The target is addiction module toxin RelE: MRVEYDPDFLKQLKKLDVRIRNRFKKVIIIFSKDPNNSVLNNHKLKDEWVGYRSIDVTNDYRAIYEEVKVGNETFAYFSAFGTHEELYSSIN

The starting binder is an antibody Fv: VH: QVQLVQSGSELKKPGASVKVSCKASGYTESSYKINWVRQAPGQGLEWMGWIHVEEGVPTYAQGFTGRFVFSLDTSVSTAYLQISSLKAEDTAVYYCARKVYLYDRELGALVWTTVWGQGTTVTVSS VL: DIQMTQSPSTLSASVGDRVTITCRASQSIRSYLAWYQQKPGKAPKLLIYKASSLQSGVPSRFSGSGSGTEFTLTISSLQPDDFATYYCQQDYRGRYTFGQGTKLEIK

Folding the sequences together gives this model.
């Protein structure tokens, strides 16, 4: 699975503690080899996030992506990074 | 290369129904959203909602949850907008639109554009 | 839903002028803003996405800036082909809202 990042995703990641950034680096290696690895808790999202997927980075931090096809390649395009509350609380 | 081609203009009486089609051609992804946008004569663009092609799930903007139905026929790569109980205020151009991703080799990154149908004029008059 | 307010509603300008159109969101949309150009009888054309990213094939005289709640579209030296209606559109979290539009007319 080829990975691409929205600049806003990278900006959010840069603001975080080095421990969380290092955890993401480990998670993305697992994701690139097998996006269905159970440790990722990779699942489809609902409501306004329909068409997006979530993977767990820490107990609380999530990375949000969509699958994008360009030509014969499929990309995982990561566009949002944050805690569960940060990503979903504004839905109310 | 992706194109959206809409059905032709419609002239209807109040109380009738109309079904506008939006056919995708070119290289089509299995997972994308078709947006519907209304523009009444002399007015601005108004987002009506979208339907997710793979999931088949519609989302409607506020004010479009009643007489407006989005649907799909994936066997012919076509999305539909159906408007029931037509009113004079439904007179408008109706557009379908979608996001299309491209790989920009110069940036080394994904970028995107939007592709729009040509629009379908629906006229509702007595 | 997030409300988008454009100003001005109408702008009169001459060829060669620098023009600026402003769009304000009712809450932060980070950089999830697009600018569209529309000419009579035609579908909208994407000019700028993600507040400042210029779409391929769009002349470099167009530029966008801003983040959070306030955004601008600038045309550095107005050309005859630029007389049109311009819309901002927020794309924050899957529900879209258009600004009411700005009509750019020949002075």
């Amino acid at each position: 699975m080829r990975v691409e990042y929205d600049p806003d995703f990278l900006k959010q990641l840069k603001k975080l503690d080095v421990r969380i950034r290092n955890r993401f680096k480990k998670v993305i290696i697992i994701f690139s080899k097998d996006p269905n690895n159970s440790v990722l808790n990779n699942h489809k999202l609902k409501d306004e996030w329909v068409g997006y997927r979530s993977i767990d980075v820490t107990n609380d931090y999530r990375a949000i992506y969509e699958e994008v096809k360009v030509g014969n390649e499929t990309f995982a395009y990561f566009s949002a990074f944050g805690t569960h509350e940060e990503l979903y609380s504004s839905i109310n | 290369q992706v194109q959206l081609v809409q059905s032709g203009s419609e002239l209807k009486k109040p109380g009738a129904s109309v079904k506008v089609s939006c056919k995708a051609s070119g290289y089509t992804e299995s997972s994308y959203k078709i947006n519907w946008v209304r523009q009444a004569p002399g007015q601005g663009l108004e987002w009506m909602g979208w339907i997710h092609v793979e999931e088949g799930v519609p989302t409607y903007a506020q004010g479009f949850t009643g007489r407006f139905v989005f649907s799909l026929d994936t066997s012919v790569s076509t999305a539909y907008l159906q408007i029931s109980s037509l009113k004079a205020e439904d007179t408008a151009v109706y557009y379908c639109a979608r996001k299309v991703y491209l790989y920009d080799r110069e940036l080394g990154a994904l970028v995107w554009t939007t592709v729009w149908g040509q629009g379908t004029t629906v006229t509702v008059s007595s | 839903d997030i409300q988008m307010t454009q100003s001005p509603s109408t702008l009169s300008a001459s060829v060669g002028d620098r023009v600026t159109i402003t769009c304000r969101a009712s809450q932060s949309i980070r950089s999830y803003l697009a600018w569209y150009q529309q000419k009579p009888g035609k579908a909208p054309k994407l000019l700028i996405y993600k507040a400042s990213s210029l779409q391929s094939g769009v002349p470099s005289r167009f530029s966008g800036s801003g983040s959070g709640t306030e955004f601008t579209l600038t045309i550095s030296s107005l050309q005859p082909d630029d007389f049109a209606t311009y819309y901002c559109q927020q794309d924050y979290r899957g529900r879209y809202t258009f600004g009411q539009g700005t009509k750019l007319e020949i002075k």

The site combines a strand surface (target E4, E66, V68, V70, F75, Y77), a loop (E48 to G51) and helical patches around D8 and E86. It mixes acidic and hydrophobic side chains with accessible backbone. Numbering is sequential along each chain, rather than following an antibody scheme. All structures and outcomes here are predictions, untested at the bench.

## Round 1: heavy-chain 27 and 101

Heavy-chain Y27I with Y101V ranks worse than the starting design, our first baseline. Y27 hydrogen-bonds to the backbone of target G71, while Y101 hydrogen-bonds to target E66 and lies against V68 and Y77. Without the rings and hydroxyls, only the V68 contact survives. Either swap could be responsible.

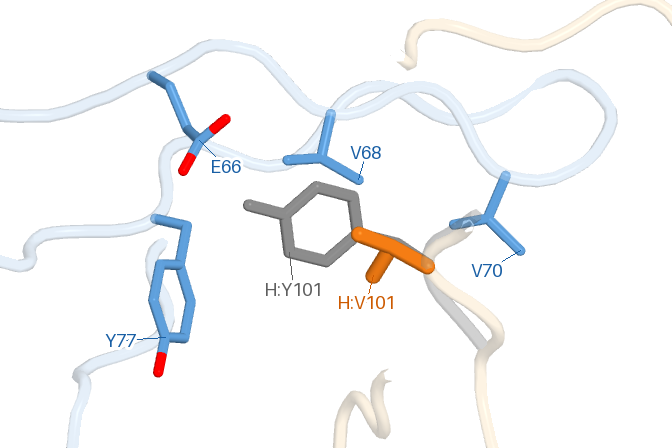
Heavy-chain Y101V beside target E66, V68, V70 and Y77, with the old side chain gray, the new one orange and target residues blue. Throughout, dashed lines are the polar contacts of just the one model drawn; the description keeps to bonds found in a majority of the models.

## Round 2: heavy-chain 103, light-chain 93

Heavy-chain Y103H with light-chain R93L scores below the baseline. H103 still touches target F75 but loses tyrosine's hydrogen bond to R2. L93 meets target W49 and Y52, yet cannot reproduce arginine's hydrogen bonds to S90 and the E86 and L87 backbone. Lost polar contacts plausibly explain the drop.

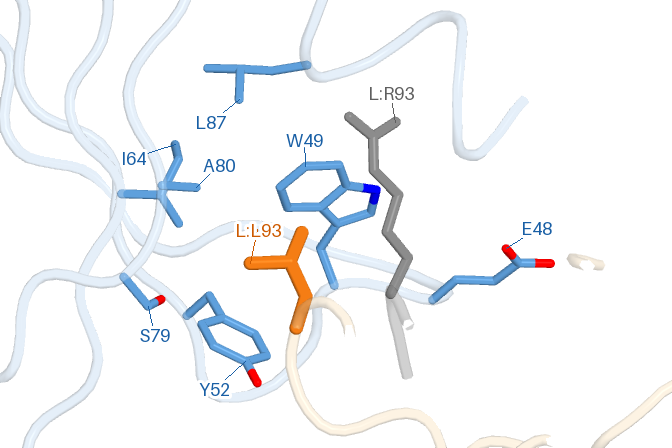
Light-chain R93L among target residues including W49, Y52 and L87.

## Round 3: heavy-chain 29 and 101

Heavy-chain E29D with Y101S is predicted to be deleterious. The shorter D29 lets go of target K69, and S101 holds none of tyrosine's partners. The binder also shifts, and heavy-chain E55 loses its salt bridge to target K44.

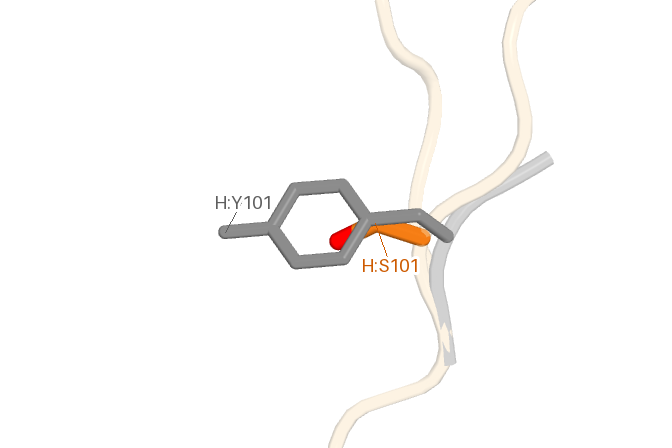
Heavy-chain Y101S, with the old binder overlaid on the new pose and no target residue near enough to draw.

## Round 4: light-chain 30

Light-chain R30W is predicted to be neutral. A salt bridge to target D8 gives way to tryptophan resting against D8 and Q12. Light-chain S31 and K50 pick up polar contacts with D8, which may compensate.

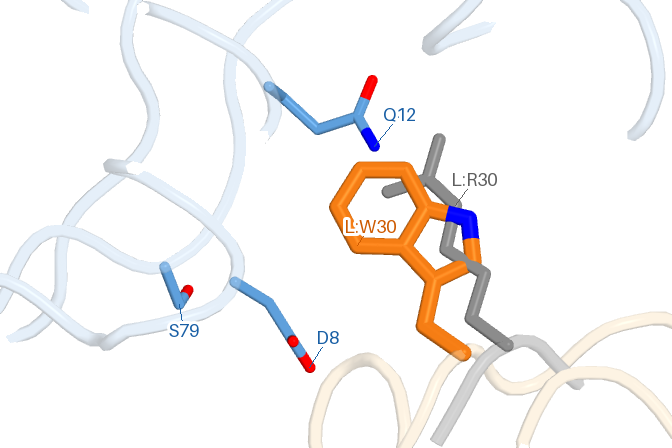
Light-chain R30W near target D8, Q12 and S79.

## Round 5: light-chain 32

Light-chain Y32F ranks level with the baseline. Removing the hydroxyl eliminates hydrogen bonds to target D8 and the S79 backbone. These appear dispensable, or are offset by new ones, such as that from the heavy-chain L110 backbone to target E4.

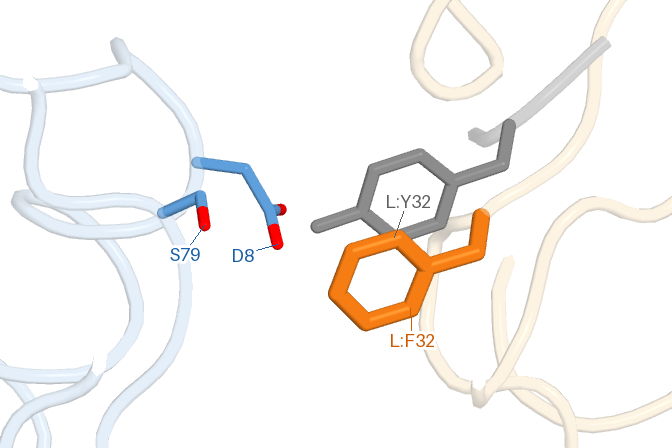
Light-chain Y32F beside target D8 and S79.

## Round 6: heavy-chain 108, light-chain 30

Heavy-chain G108K with light-chain R30K is predicted to be harmless. Position 108 only grazes target E4 either way. K30 keeps the positive charge but drops the salt bridge to target D8, which light-chain K50 again takes over.

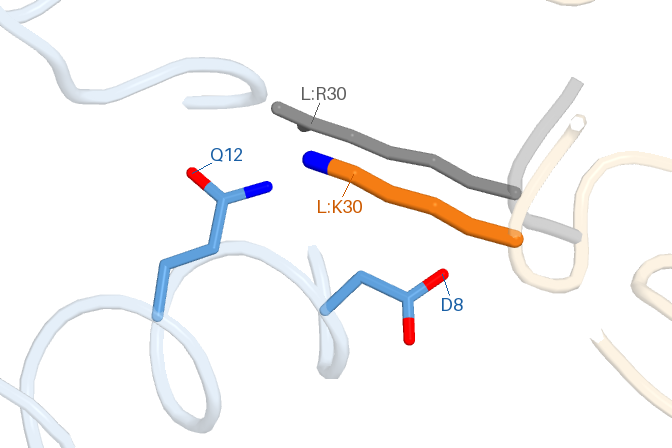
Light-chain R30K near target D8 and Q12.

## Round 7: heavy-chain 33

Heavy-chain K33V is a predicted loss. Lysine donates a hydrogen bond to the backbone of target V50, whereas valine, short and nonpolar, makes no lasting contact. This position seems to need reach and a donor.

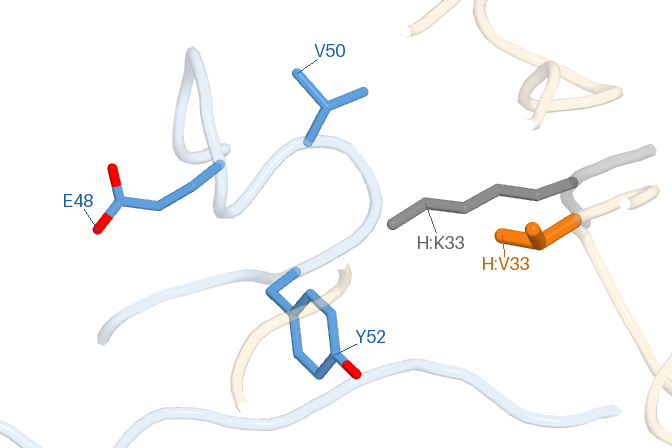
Heavy-chain K33V near target E48, V50 and Y52.

## Round 8: heavy-chain 29 and 101

Heavy-chain E29S with Y101S ranks worse. S29 only brushes target K69, and S101 again leaves target E66, V68 and Y77 without tyrosine's contacts. The recurring loss of Y101 makes it the likelier cause.

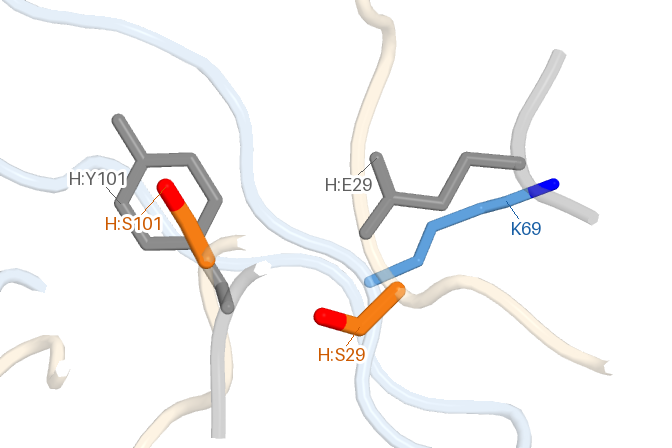
Heavy-chain Y101S and E29S with target K69, the old binder overlaid on the new pose.

## Round 9: heavy-chain 108

Heavy-chain G108V leaves the ranking essentially unchanged. Valine, like glycine, scarcely meets target E4, so its added hydrophobic surface finds no real partner.

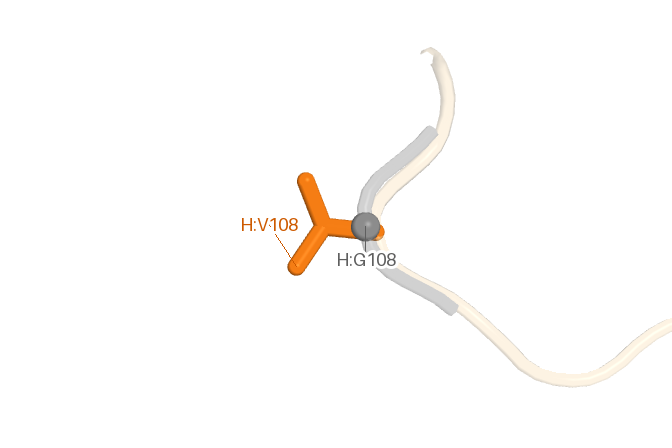
Heavy-chain G108V, with no target residue close enough to show.

## Round 10: heavy-chain 27 and 103

Heavy-chain Y27H with Y103R scores about even with the baseline. H27 loses contact with target G71. R103 gives up tyrosine's contacts with target R2 and F75 and forms a salt bridge to E4, though the like charge of nearby R2 may offset that attraction. Neither tyrosine appears essential.

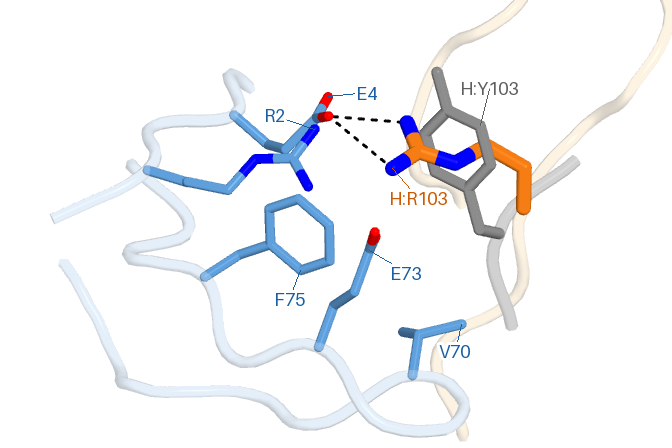
Heavy-chain Y103R among target R2, E4, V70, E73 and F75.

## Round 11: heavy-chain 102 and 109

Heavy-chain L102E with A109S is predicted to be neutral. Before and after, these positions merely skim target V70 and E4, respectively. Such peripheral sites plausibly tolerate polar side chains because little is buried.

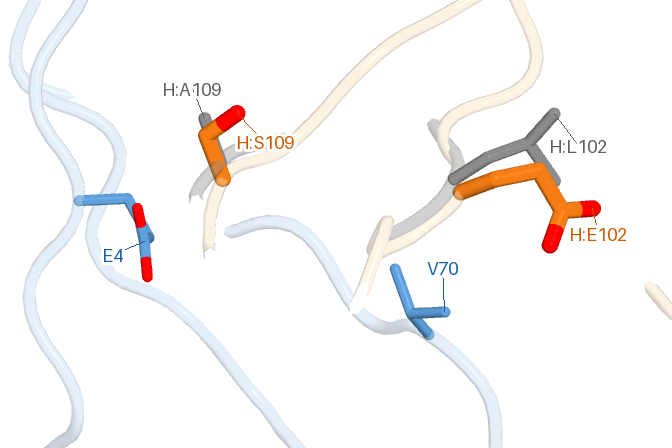
Heavy-chain L102E and A109S near target E4 and V70.

## Round 12: heavy-chain 101

Alone, heavy-chain Y101I scores below the baseline. Isoleucine still contacts target V68 but loses Y77 and the hydrogen bond to E66. This isolates a cost at position 101 and suggests that hydrophobicity is not enough there.

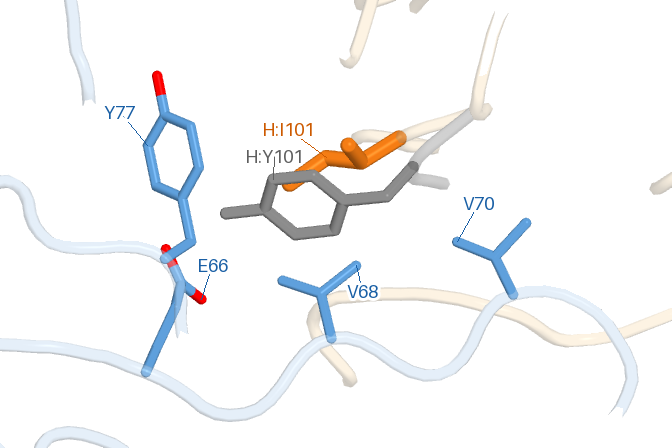
Heavy-chain Y101I beside target E66, V68, V70 and Y77.

## Round 13: heavy-chain 101 and 108

Heavy-chain Y101M with G108W is predicted to be harmful. W108 finds no stable partner. Flexible M101 reaches both target V68 and Y77 but loses E66. Although the swaps are not separated, this fits a need for tyrosine's ring and hydroxyl together.

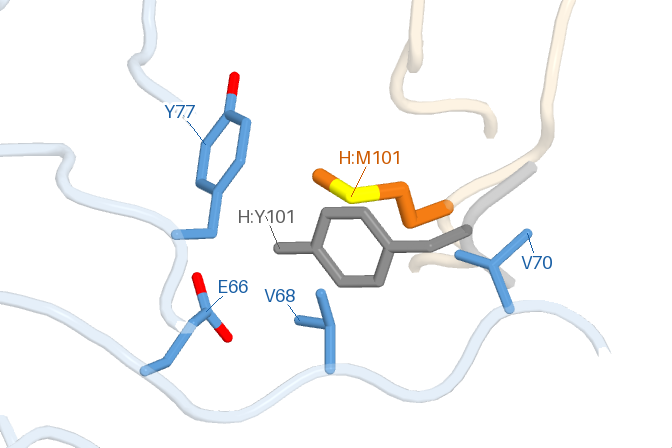
Heavy-chain Y101M beside target E66, V68, V70 and Y77.

## Round 14: heavy-chain 33

Heavy-chain K33R ranks better and becomes the baseline. Arginine keeps the hydrogen bond to the target V50 backbone and adds one to the E48 backbone. Its broad guanidinium group can donate in several directions, which probably suits this loop's carbonyls better than lysine's compact tip.

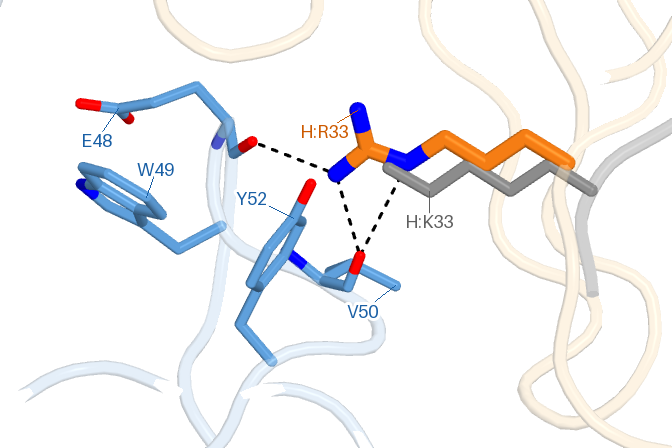
Heavy-chain K33R against target E48, W49, V50 and Y52.

## Round 15: heavy-chain 31 and 102

Heavy-chain S31N with L102S is a predicted gain, and both join R33 in the baseline. S31 hardly reaches target G51, whereas asparagine's longer amide side chain hydrogen-bonds to the backbone of G51 and E67. S102 only brushes target V70, where leucine had no persistent contact. N31 is the likelier contributor, though it is not tested alone.

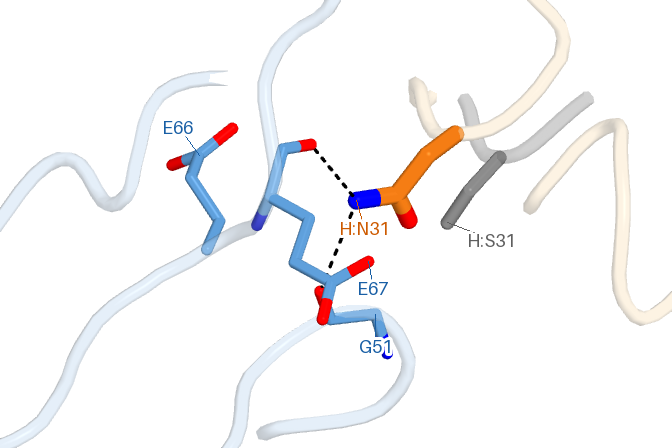
Heavy-chain S31N near target G51, E66 and E67.

## Round 16: heavy-chain 109, light-chain 94

Heavy-chain A109R with light-chain G94F scores above the baseline, and both are kept. R109, like alanine, stays marginal, skimming target E4 and now P7. Where glycine scarcely met target E48, F94 sets a ring against E48, W49 and Y52. Covering this aromatic patch may explain the gain, but neighboring contacts also rearrange and the swaps are not separated.

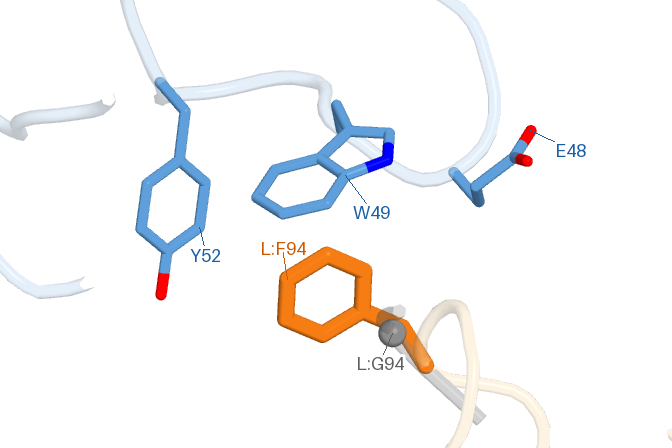
Light-chain G94F against target E48, W49 and Y52.

## The resulting design

The best design overall is: VH: QVQLVQSGSELKKPGASVKVSCKASGYTESNYRINWVRQAPGQGLEWMGWIHVEEGVPTYAQGFTGRFVFSLDTSVSTAYLQISSLKAEDTAVYYCARKVYSYDRELGRLVWTTVWGQGTTVTVSS VL: DIQMTQSPSTLSASVGDRVTITCRASQSIRSYLAWYQQKPGKAPKLLIYKASSLQSGVPSRFSGSGSGTEFTLTISSLQPDDFATYYCQQDYRFRYTFGQGTKLEIK

It carries heavy-chain S31N, K33R, L102S and A109R, plus light-chain G94F. It ranks far better than the start, with a confidently predicted interface.

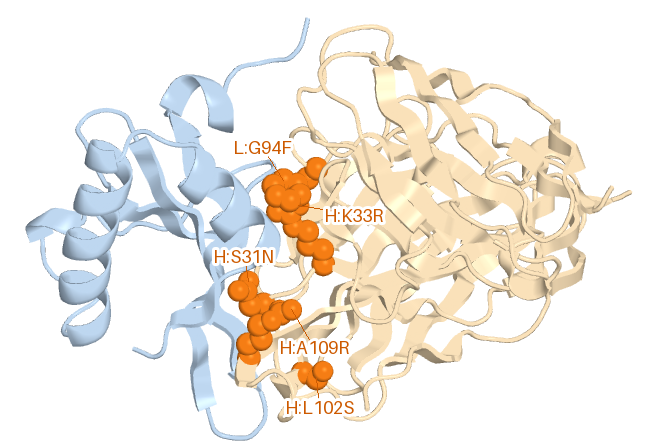
The final complex, with the target pale blue, the binder pale orange and changed side chains as orange spheres.

On the strand surface, the predictions favor tyrosine at heavy-chain 101, bonding to target E66 while covering V68 and Y77. Heavy-chain L110 and W112 add hydrophobic contact alongside, though neither was varied.

Around target E48 to G51, they favor side chains that hydrogen-bond to backbone: arginine at heavy-chain 33 and probably asparagine at 31. An aromatic ring at light-chain 94 appears to suit target W49 and Y52. Light-chain R93, which ends up pairing with target E48 and the Y88 and S89 backbone, seems worth keeping.

Light-chain 30 and 32 and heavy-chain 108 look more forgiving. The changes to avoid, on these predictions, are small or aliphatic replacements for heavy-chain Y101, a short nonpolar residue at heavy-chain 33 and, less certainly, leucine at light-chain 93.